# Reading an antibody interface on an HMA domain

Our target was an HMA domain-containing protein from Bifidobacteriaceae, and the sequence we used may cover just one domain of it.

Target sequence: MNTATLKLDTLTCPSCMLKIEAAARNVPGVDQDTVHVSFANSKVTFRFDEDLTDAQTVAHAIEKVGYPVLSTRTAAQR

The binder was an antibody Fv, with a heavy chain (HC) and a light chain (LC), each numbered sequentially.

Starting sequence: VH: EVQLLESGGGLVRPGGSLRLSCAASEFTLSSYRMVWVRQAPGKGLEWVSAILQSSGYTYYADSVKSRFTISRDNSKNTLYLQMNSLRAEDTAVYYCARSVYKRGFPFDLWGRGTLVTVSS VL: QSVLTQPPSVSAAPGQKVAVSCSGSSSNIGLLIVSWYQQLPGTAPKLLIYDNKRASSGIPDRFSGSKSGTSATLGITGLQTGDEADYYCGTFDLSLDAEVFGGGTRLTVL

Folding the sequences together gives this model.
Amino acid sequence: MNTATLKLDTLTCPSCMLKIEAAARNVPGVDQDTVHVSFANSKVTFRFDEDLTDAQTVAHAIEKVGYPVLSTRTAAQR
Amino acid sequence: EVQLLESGGGLVRPGGSLRLSCAASEFTLSSYRMVWVRQAPGKGLEWVSAILQSSGYTYYADSVKSRFTISRDNSKNTLYLQMNSLRAEDTAVYYCARSVYKRGFPFDLWGRGTLVTVSS
Amino acid sequence: QSVLTQPPSVSAAPGQKVAVSCSGSSSNIGLLIVSWYQQLPGTAPKLLIYDNKRASSGIPDRFSGSKSGTSATLGITGLQTGDEADYYCGTFDLSLDAEVFGGGTRLTVL
């Protein structure tokens, strides 16, 4: 599995975190328990199976629910 | 003024093709998610397709998938809908709309619509 | 058939109030923001409400939105004949991976 970090446009409401989490967890290949939204830093981190998905696919899912993603970063885990 | 203006509607036979245009005024189209929404005569609203802001990623309603293509030309600040293999059930007024920048999905700016009639 | 269910019509007298319901599911209204659109006869839709707030200061404060569980409600008080229109709820559906609208509700002011 790889780790991804998505930088979002500034979050202005705590309830946005739940919607972003739901969108990310809905993507097949995302390890749902690892999805973390940092309100203060406007970032999303998660682990994913690189055979099933990628950081860009999760970024699109988050954007579809109304939260722009400014950048994506992926790091290999093992 | 900030507005959207659709064009390119008309009468077309089943199996035919048509390209709709939507010109944006006084805002940068690529900074917003843009959508096409249609309304068959006497019926409700039906979402057709969307193109995401910066990335340009596209997605479609199942009813039009593989037949319709949404695109944009940022140099002309114009959104397009290429419609192929048209069917009678594609007859509708087609609206382009702008999604509010972040905070959900609402379509805060709509064009006046352009009518597409698919008839033998 | 609409993913989001609205009554086909509602009516009330001038000055009265109405509620327009929108029933969805945990894959849409239960998780995501709901918007409301007004479509006056012969015109394009207009955004009224999103995230339970009026879309702009030009929208009278007698329009309101709320949601509870998997249902959303548009409230209109002090009804005027100019409020006669079709009203649509809309949101994204995670299971369908699609934008969805309700079937629309026609408001008549009698």

The site combined helical surface, including target residues K19, A22, N26, Q56, H60 and E63 through V65, with loop residues such as D9, G66 and P68. Every structure and outcome here came from computation, so please treat them as plausible but untested predictions.

We compared each trial with the parent sequence, meaning the best design up to that point. Binder residues carry an HC or LC label, and unlabelled ones belong to the target.

## Trial 1: HC S55→Y and LC D97→E

Together, HC S55→Y and LC D97→E seemed to diminish predicted affinity severely. In the parent sequence, HC S55 in CDR-H2 only grazed Q56, H60 and E63, while LC D97 in CDR-L3 formed a salt bridge with K64. The variant could not be placed reliably on the target. Both side chains had grown, and we could not tell which mattered.

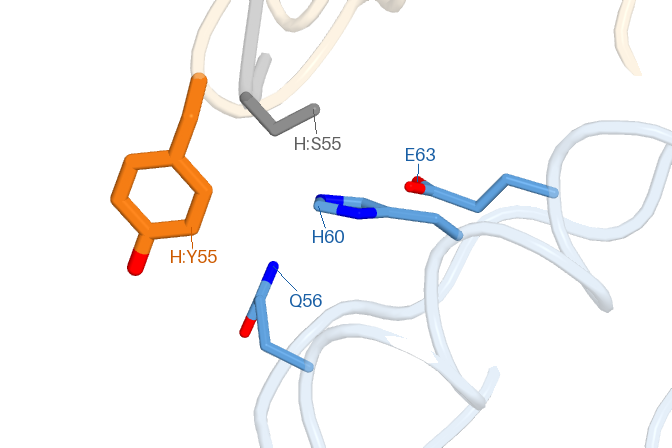
HC S55→Y near Q56, H60 and E63, overlaid on the earlier pose, with the old side chain gray, the new one orange and target residues blue. Throughout, dashed lines are the polar contacts of just the one model drawn; the text follows the consensus of the predictions, so the two can differ.

## Trial 2: HC Q53→F and LC F92→E

Computationally, the binder carrying HC Q53→F and LC F92→E bound very unfavorably compared with the parent sequence. HC Q53 in CDR-H2 had merely brushed P68, whereas LC F92 in CDR-L3 had rested against K64 and V65. No dependable binding mode emerged. Putting a charge beside a valine may have been costly, but the new HC ring could also have contributed.

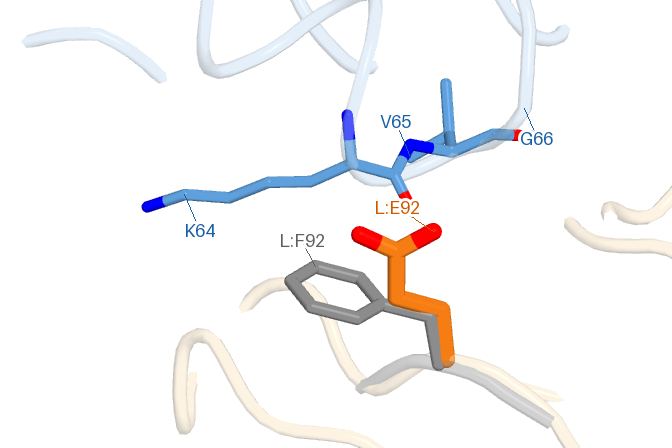
LC F92→E beside K64, V65 and G66, overlaid on the earlier pose.

## Trial 3: LC I33→A

The LC I33→A variant was predicted to bind about as well as the parent sequence. The isoleucine, in CDR-L1, had leaned on K19, which the alanine hardly reached. That contact apparently contributed little in this setting. We stayed with the starting design.

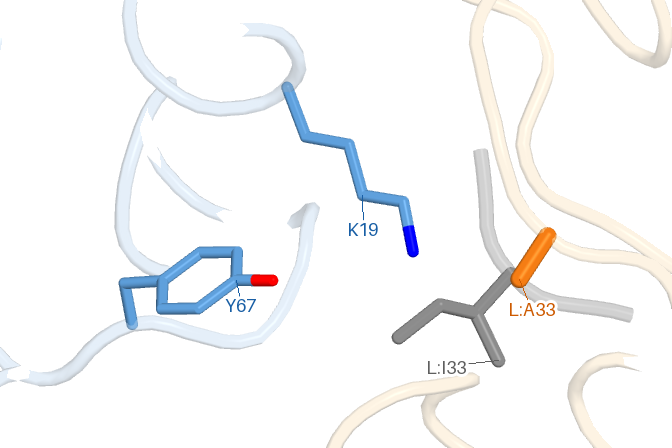
LC I33→A with K19 and Y67.

## Trial 4: LC D97→E

For LC D97→E alone, the affinity prediction was a steep decline. The aspartate had paired with K64, and with glutamate the complex no longer took a well-defined shape. The charge was unchanged, so the extra methylene probably put the carboxylate in the wrong place. This mutation could by itself account for trial 1, leaving HC S55→Y unjudged.

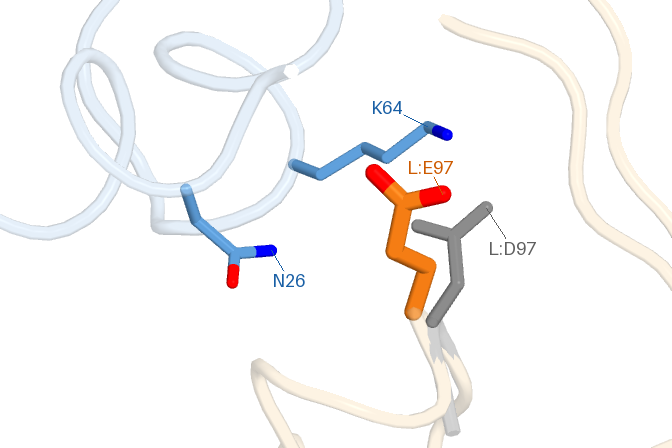
LC D97→E with N26 and K64.

## Trial 5: HC Y59→Q and HC Y101→F

HC Y59→Q with HC Y101→F appeared to weaken modelled binding greatly. HC Y59 in CDR-H2 had lain against K64, and HC Y101 in CDR-H3 against P68. The variant's placement was too uncertain to read new contacts. One position lost a ring and the other only a hydroxyl, which made HC Y59→Q the likelier cause, though the pair could not prove it.

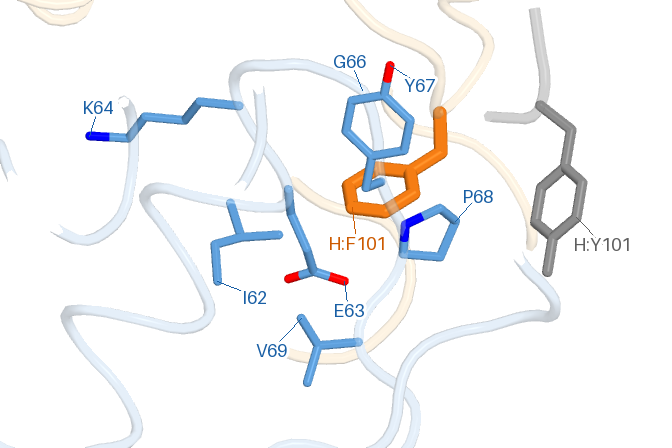
HC Y101→F near target residues I62 to K64 and G66 to V69, overlaid on the earlier pose.

## Trial 6: HC Y59→L

In the calculation, the binder with only HC Y59→L compared very poorly with the parent sequence. Tyrosine had covered part of K64, and leucine left no trustworthy arrangement of the complex. A lysine offers a long hydrocarbon stem for a flat ring to lie along. Leucine is hydrophobic too, but presumably lacked the tyrosine's shape and reach.

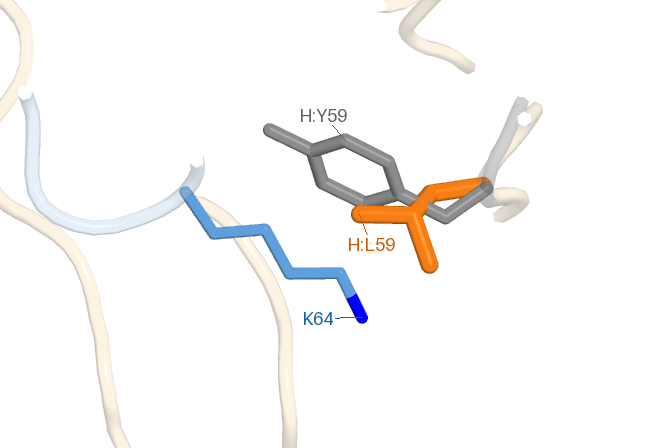
HC Y59→L beside K64, overlaid on the earlier pose.

## Trial 7: LC D97→T

The LC D97→T variant was expected to bind far worse. Threonine is short and neutral, so it could not replace the salt bridge to K64, and the binder found no clear seat. Taken with trial 4, this suggested that the position needed both the charge and the length of aspartate.

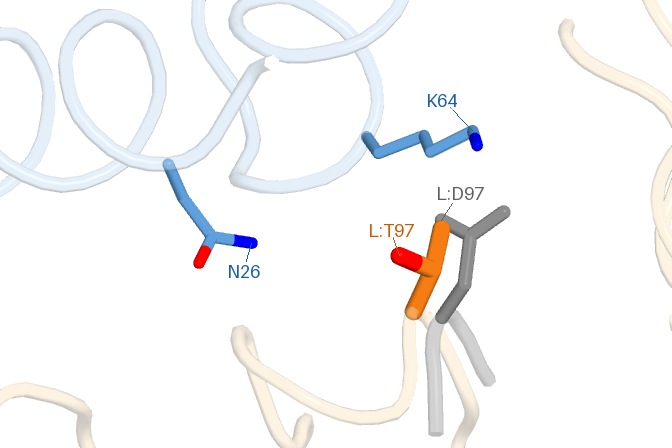
LC D97→T with N26 and K64.

## Trial 8: LC F92→A

The affinity forecast for LC F92→A was a large drop. Removing the ring that met K64 and V65 left the binder's position unresolved. No new charge was involved this time, so the loss of nonpolar bulk seemed sufficient, and it may explain trial 2 as well.

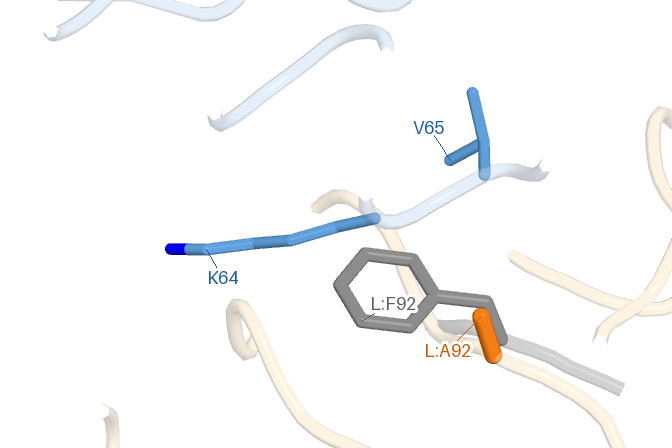
LC F92→A beside K64 and V65.

## Trial 9: HC Y101→R

HC Y101→R seemed to leave predicted affinity intact. Tyrosine had sat against P68, while arginine made only glancing contact with it. Rings often stack well on proline, but this pairing was apparently dispensable. The starting design remained the parent sequence.

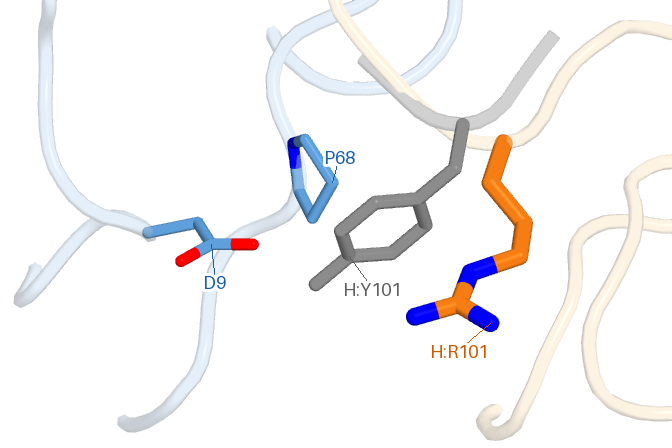
HC Y101→R with D9 and P68.

## Trial 10: HC L52→H

Computationally, the HC L52→H binder fared much worse than the parent sequence. The leucine, in CDR-H2, had nestled against H60 and E63, and the histidine variant gave no credible docking. Histidine can hydrogen bond with such neighbors, but its flat, polar ring probably fitted badly in a space that suited leucine.

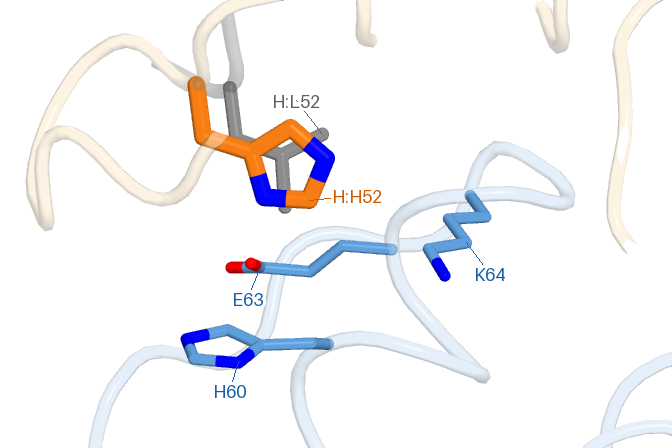
HC L52→H with H60, E63 and K64.

## Trial 11: HC Y57→F and HC F107→R

The variant with HC Y57→F and HC F107→R was predicted to bind better. In CDR-H2, HC F57 kept the tyrosine's contacts with H60 and K64, so these did not need the hydroxyl. HC position 107, in CDR-H3, had no consistent target contact with either side chain.

Elsewhere, HC R103 gained packing and a salt bridge with D9, LC I33 reached Y67, and LC L32 lost touch with K19. A shift in CDR-H3 might explain the gain, but neither mutation could be credited alone. Both entered the parent sequence.

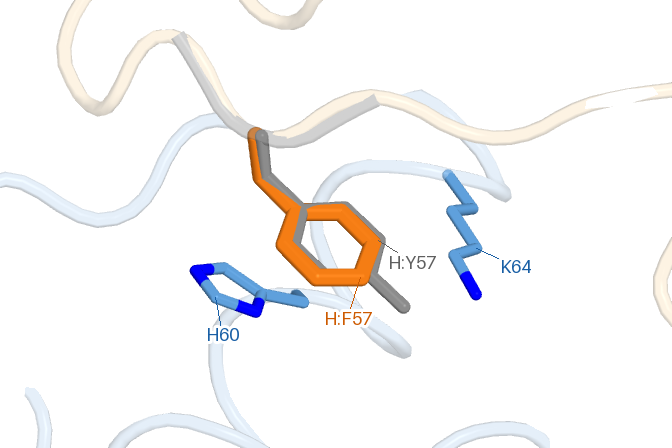
HC Y57→F against H60 and K64.

## Trial 12: HC L52→V and HC F57→W

For HC L52→V with HC F57→W, computed affinity fell sharply. Both original residues had touched H60, with HC L52 also meeting E63 and HC F57 meeting K64. The model could not settle the variant on the target. Valine may have left a gap, or tryptophan may have crowded the helix, and the trial did not separate the two.

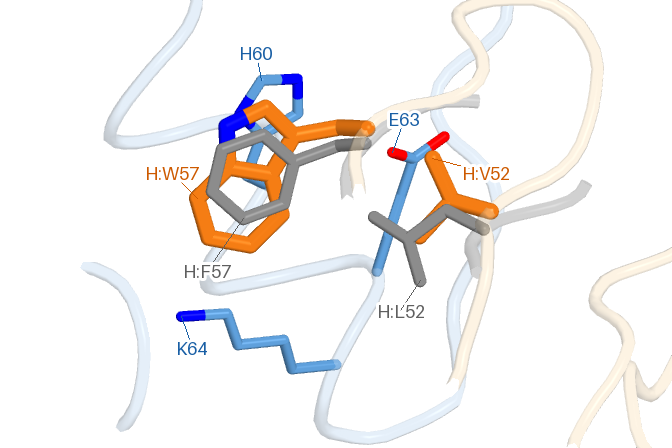
HC L52→V and HC F57→W with H60, E63 and K64.

## Trial 13: LC L94→V

LC L94→V appeared to reduce predicted affinity substantially. In CDR-L3, leucine had contacted A22 and N26 and made a backbone hydrogen bond to N26. Valine kept only the packing against N26. The contacts of HC R103 with D9 and LC I33 with Y67 also loosened. A shorter side chain, branched close to the backbone, may have both missed A22 and disturbed the loop.

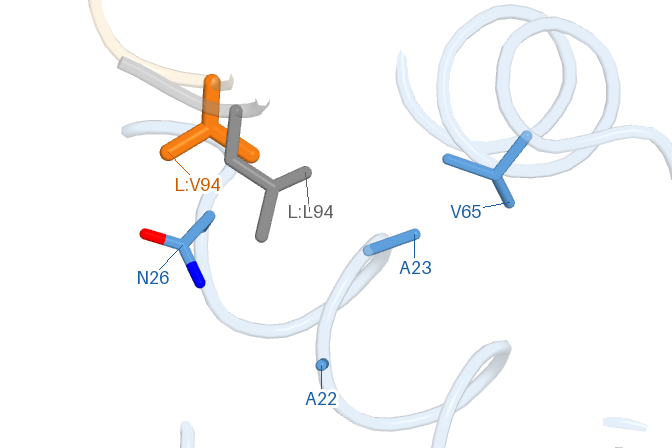
LC L94→V with A22, A23, N26 and V65.

## Trial 14: HC S55→D

Computationally, the binder carrying HC S55→D bound favorably compared with the parent sequence. Where serine had only skimmed Q56, H60 and E63, aspartate hydrogen bonded to Q56 and H60 and pressed against H60. Its slightly longer reach and its carboxylate probably suited these hydrogen bond donors. We carried the mutation forward.

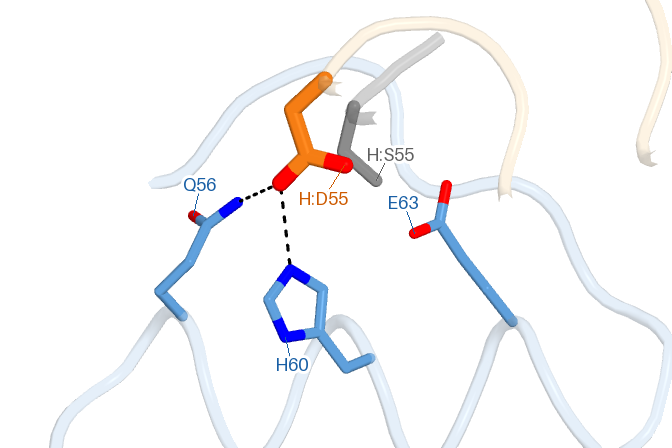
HC S55→D with Q56, H60 and E63.

## Trial 15: HC Y101→M

The HC Y101→M variant bound about as well in the model. The tyrosine by then rested on G66, and methionine made just faint contact with D9, G66 and P68. As in trial 9, a flexible side chain stood in for the ring, suggesting a permissive position. We kept the tyrosine.

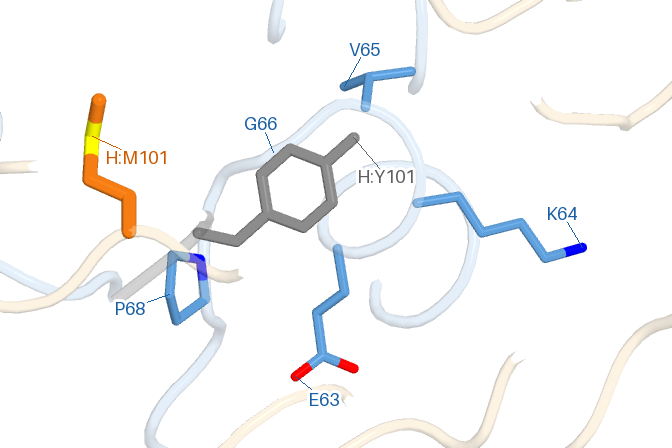
HC Y101→M near E63, K64, V65, G66 and P68.

## Trial 16: LC I33→A

The affinity prediction for LC I33→A, on the updated parent sequence, was an improvement. Isoleucine had contacted K19 and Y67. Alanine gave up Y67 but held K19, and the neighboring LC L32 regained its own contact with K19. Perhaps the smaller side chain let CDR-L1 settle around the lysine.

This mutation had been neutral in trial 3, so its value seemed to depend on the rest of the design. It joined the parent sequence.

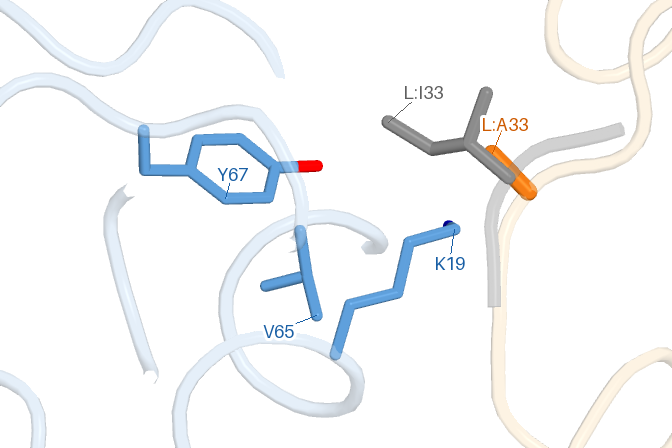
LC I33→A with K19, V65 and Y67.

## Trial 17: HC R33→L and HC S54→V

HC R33→L with HC S54→V seemed to cut modelled affinity drastically. HC R33 in CDR-H1 had hydrogen bonded to the backbone of K64, and HC S54 in CDR-H2 to E63. Neither nonpolar replacement could make such a bond with its side chain, and the binder's orientation became uncertain. Either loss, or both, could have been responsible.

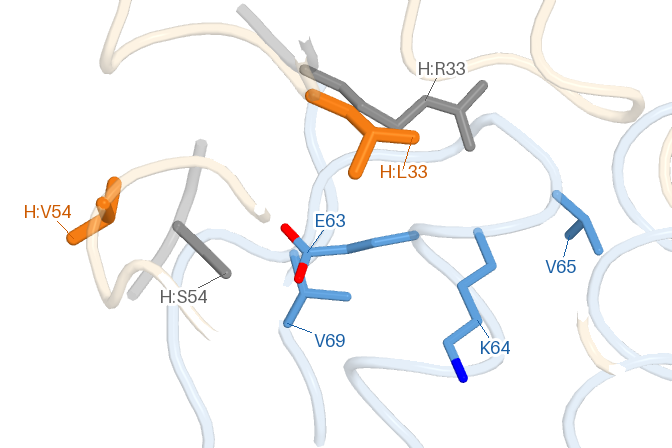
HC R33→L and HC S54→V near E63, K64, V65 and V69, overlaid on the earlier pose.

## Trial 18: HC D55→N and HC Y59→W

By computation, the binder with HC D55→N and HC Y59→W compared very unfavorably with the parent sequence. HC D55 had bonded with Q56 and H60, and HC Y59 had flanked K64. No convincing complex resulted. Asparagine removed a charge and tryptophan enlarged a ring. Given trial 6, HC position 59 was a reasonable suspect, but neither mutation was tested alone.

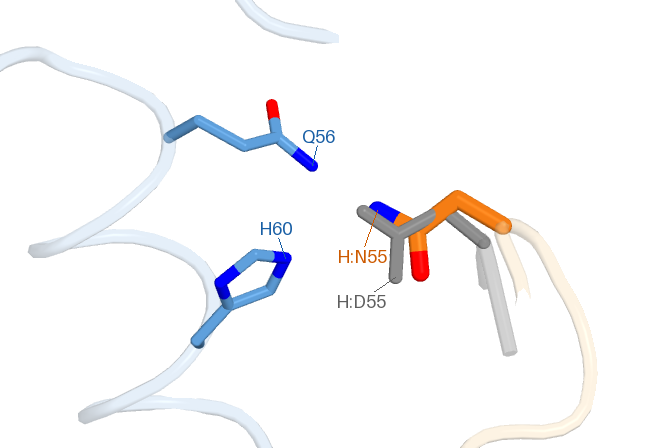
HC D55→N with Q56 and H60.

## The resulting design

The best design came from trial 16 and carried HC S55→D, HC Y57→F, HC F107→R and LC I33→A. It was predicted to bind far better than the starting design, with a confidently modelled interface.

Final sequence: VH: EVQLLESGGGLVRPGGSLRLSCAASEFTLSSYRMVWVRQAPGKGLEWVSAILQSDGFTYYADSVKSRFTISRDNSKNTLYLQMNSLRAEDTAVYYCARSVYKRGFPRDLWGRGTLVTVSS VL: QSVLTQPPSVSAAPGQKVAVSCSGSSSNIGLLAVSWYQQLPGTAPKLLIYDNKRASSGIPDRFSGSKSGTSATLGITGLQTGDEADYYCGTFDLSLDAEVFGGGTRLTVL

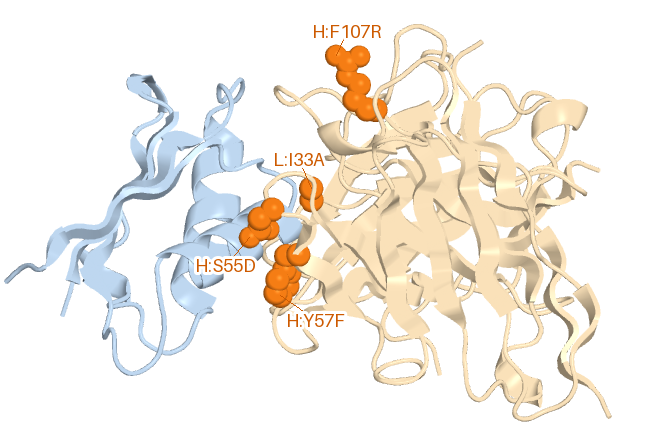
The whole final complex, with the target pale blue, the binder pale orange and side chains that differ from the start as orange spheres.

## What this target wants from a binder

Above all, the predictions favored a close fit around K64. That meant aspartate at LC 97 for the salt bridge, with rings at HC Y59, HC F57 and LC F92, the last also covering V65. HC R33 bonded to the backbone of K64, though it was never tested alone.

Along the same helix, they favored leucine at HC 52 against H60 and E63, and aspartate at HC 55 for Q56 and H60, with HC S54 bonding to E63. On the other helix, they favored leucine at LC 94 for A22 and N26. In the final setting they also preferred a small residue at LC 33 beside K19, which was met by LC L32 and a salt bridge from LC D51. At the loop edge, HC R103 made a backbone hydrogen bond to D9, and HC 101 tolerated varied side chains.

The predictions argued against lengthening or neutralizing LC D97, removing the rings at HC Y59 or LC F92, putting histidine at HC 52, or shortening LC L94. At the core of this site, even a conservative mutation could be costly in the model.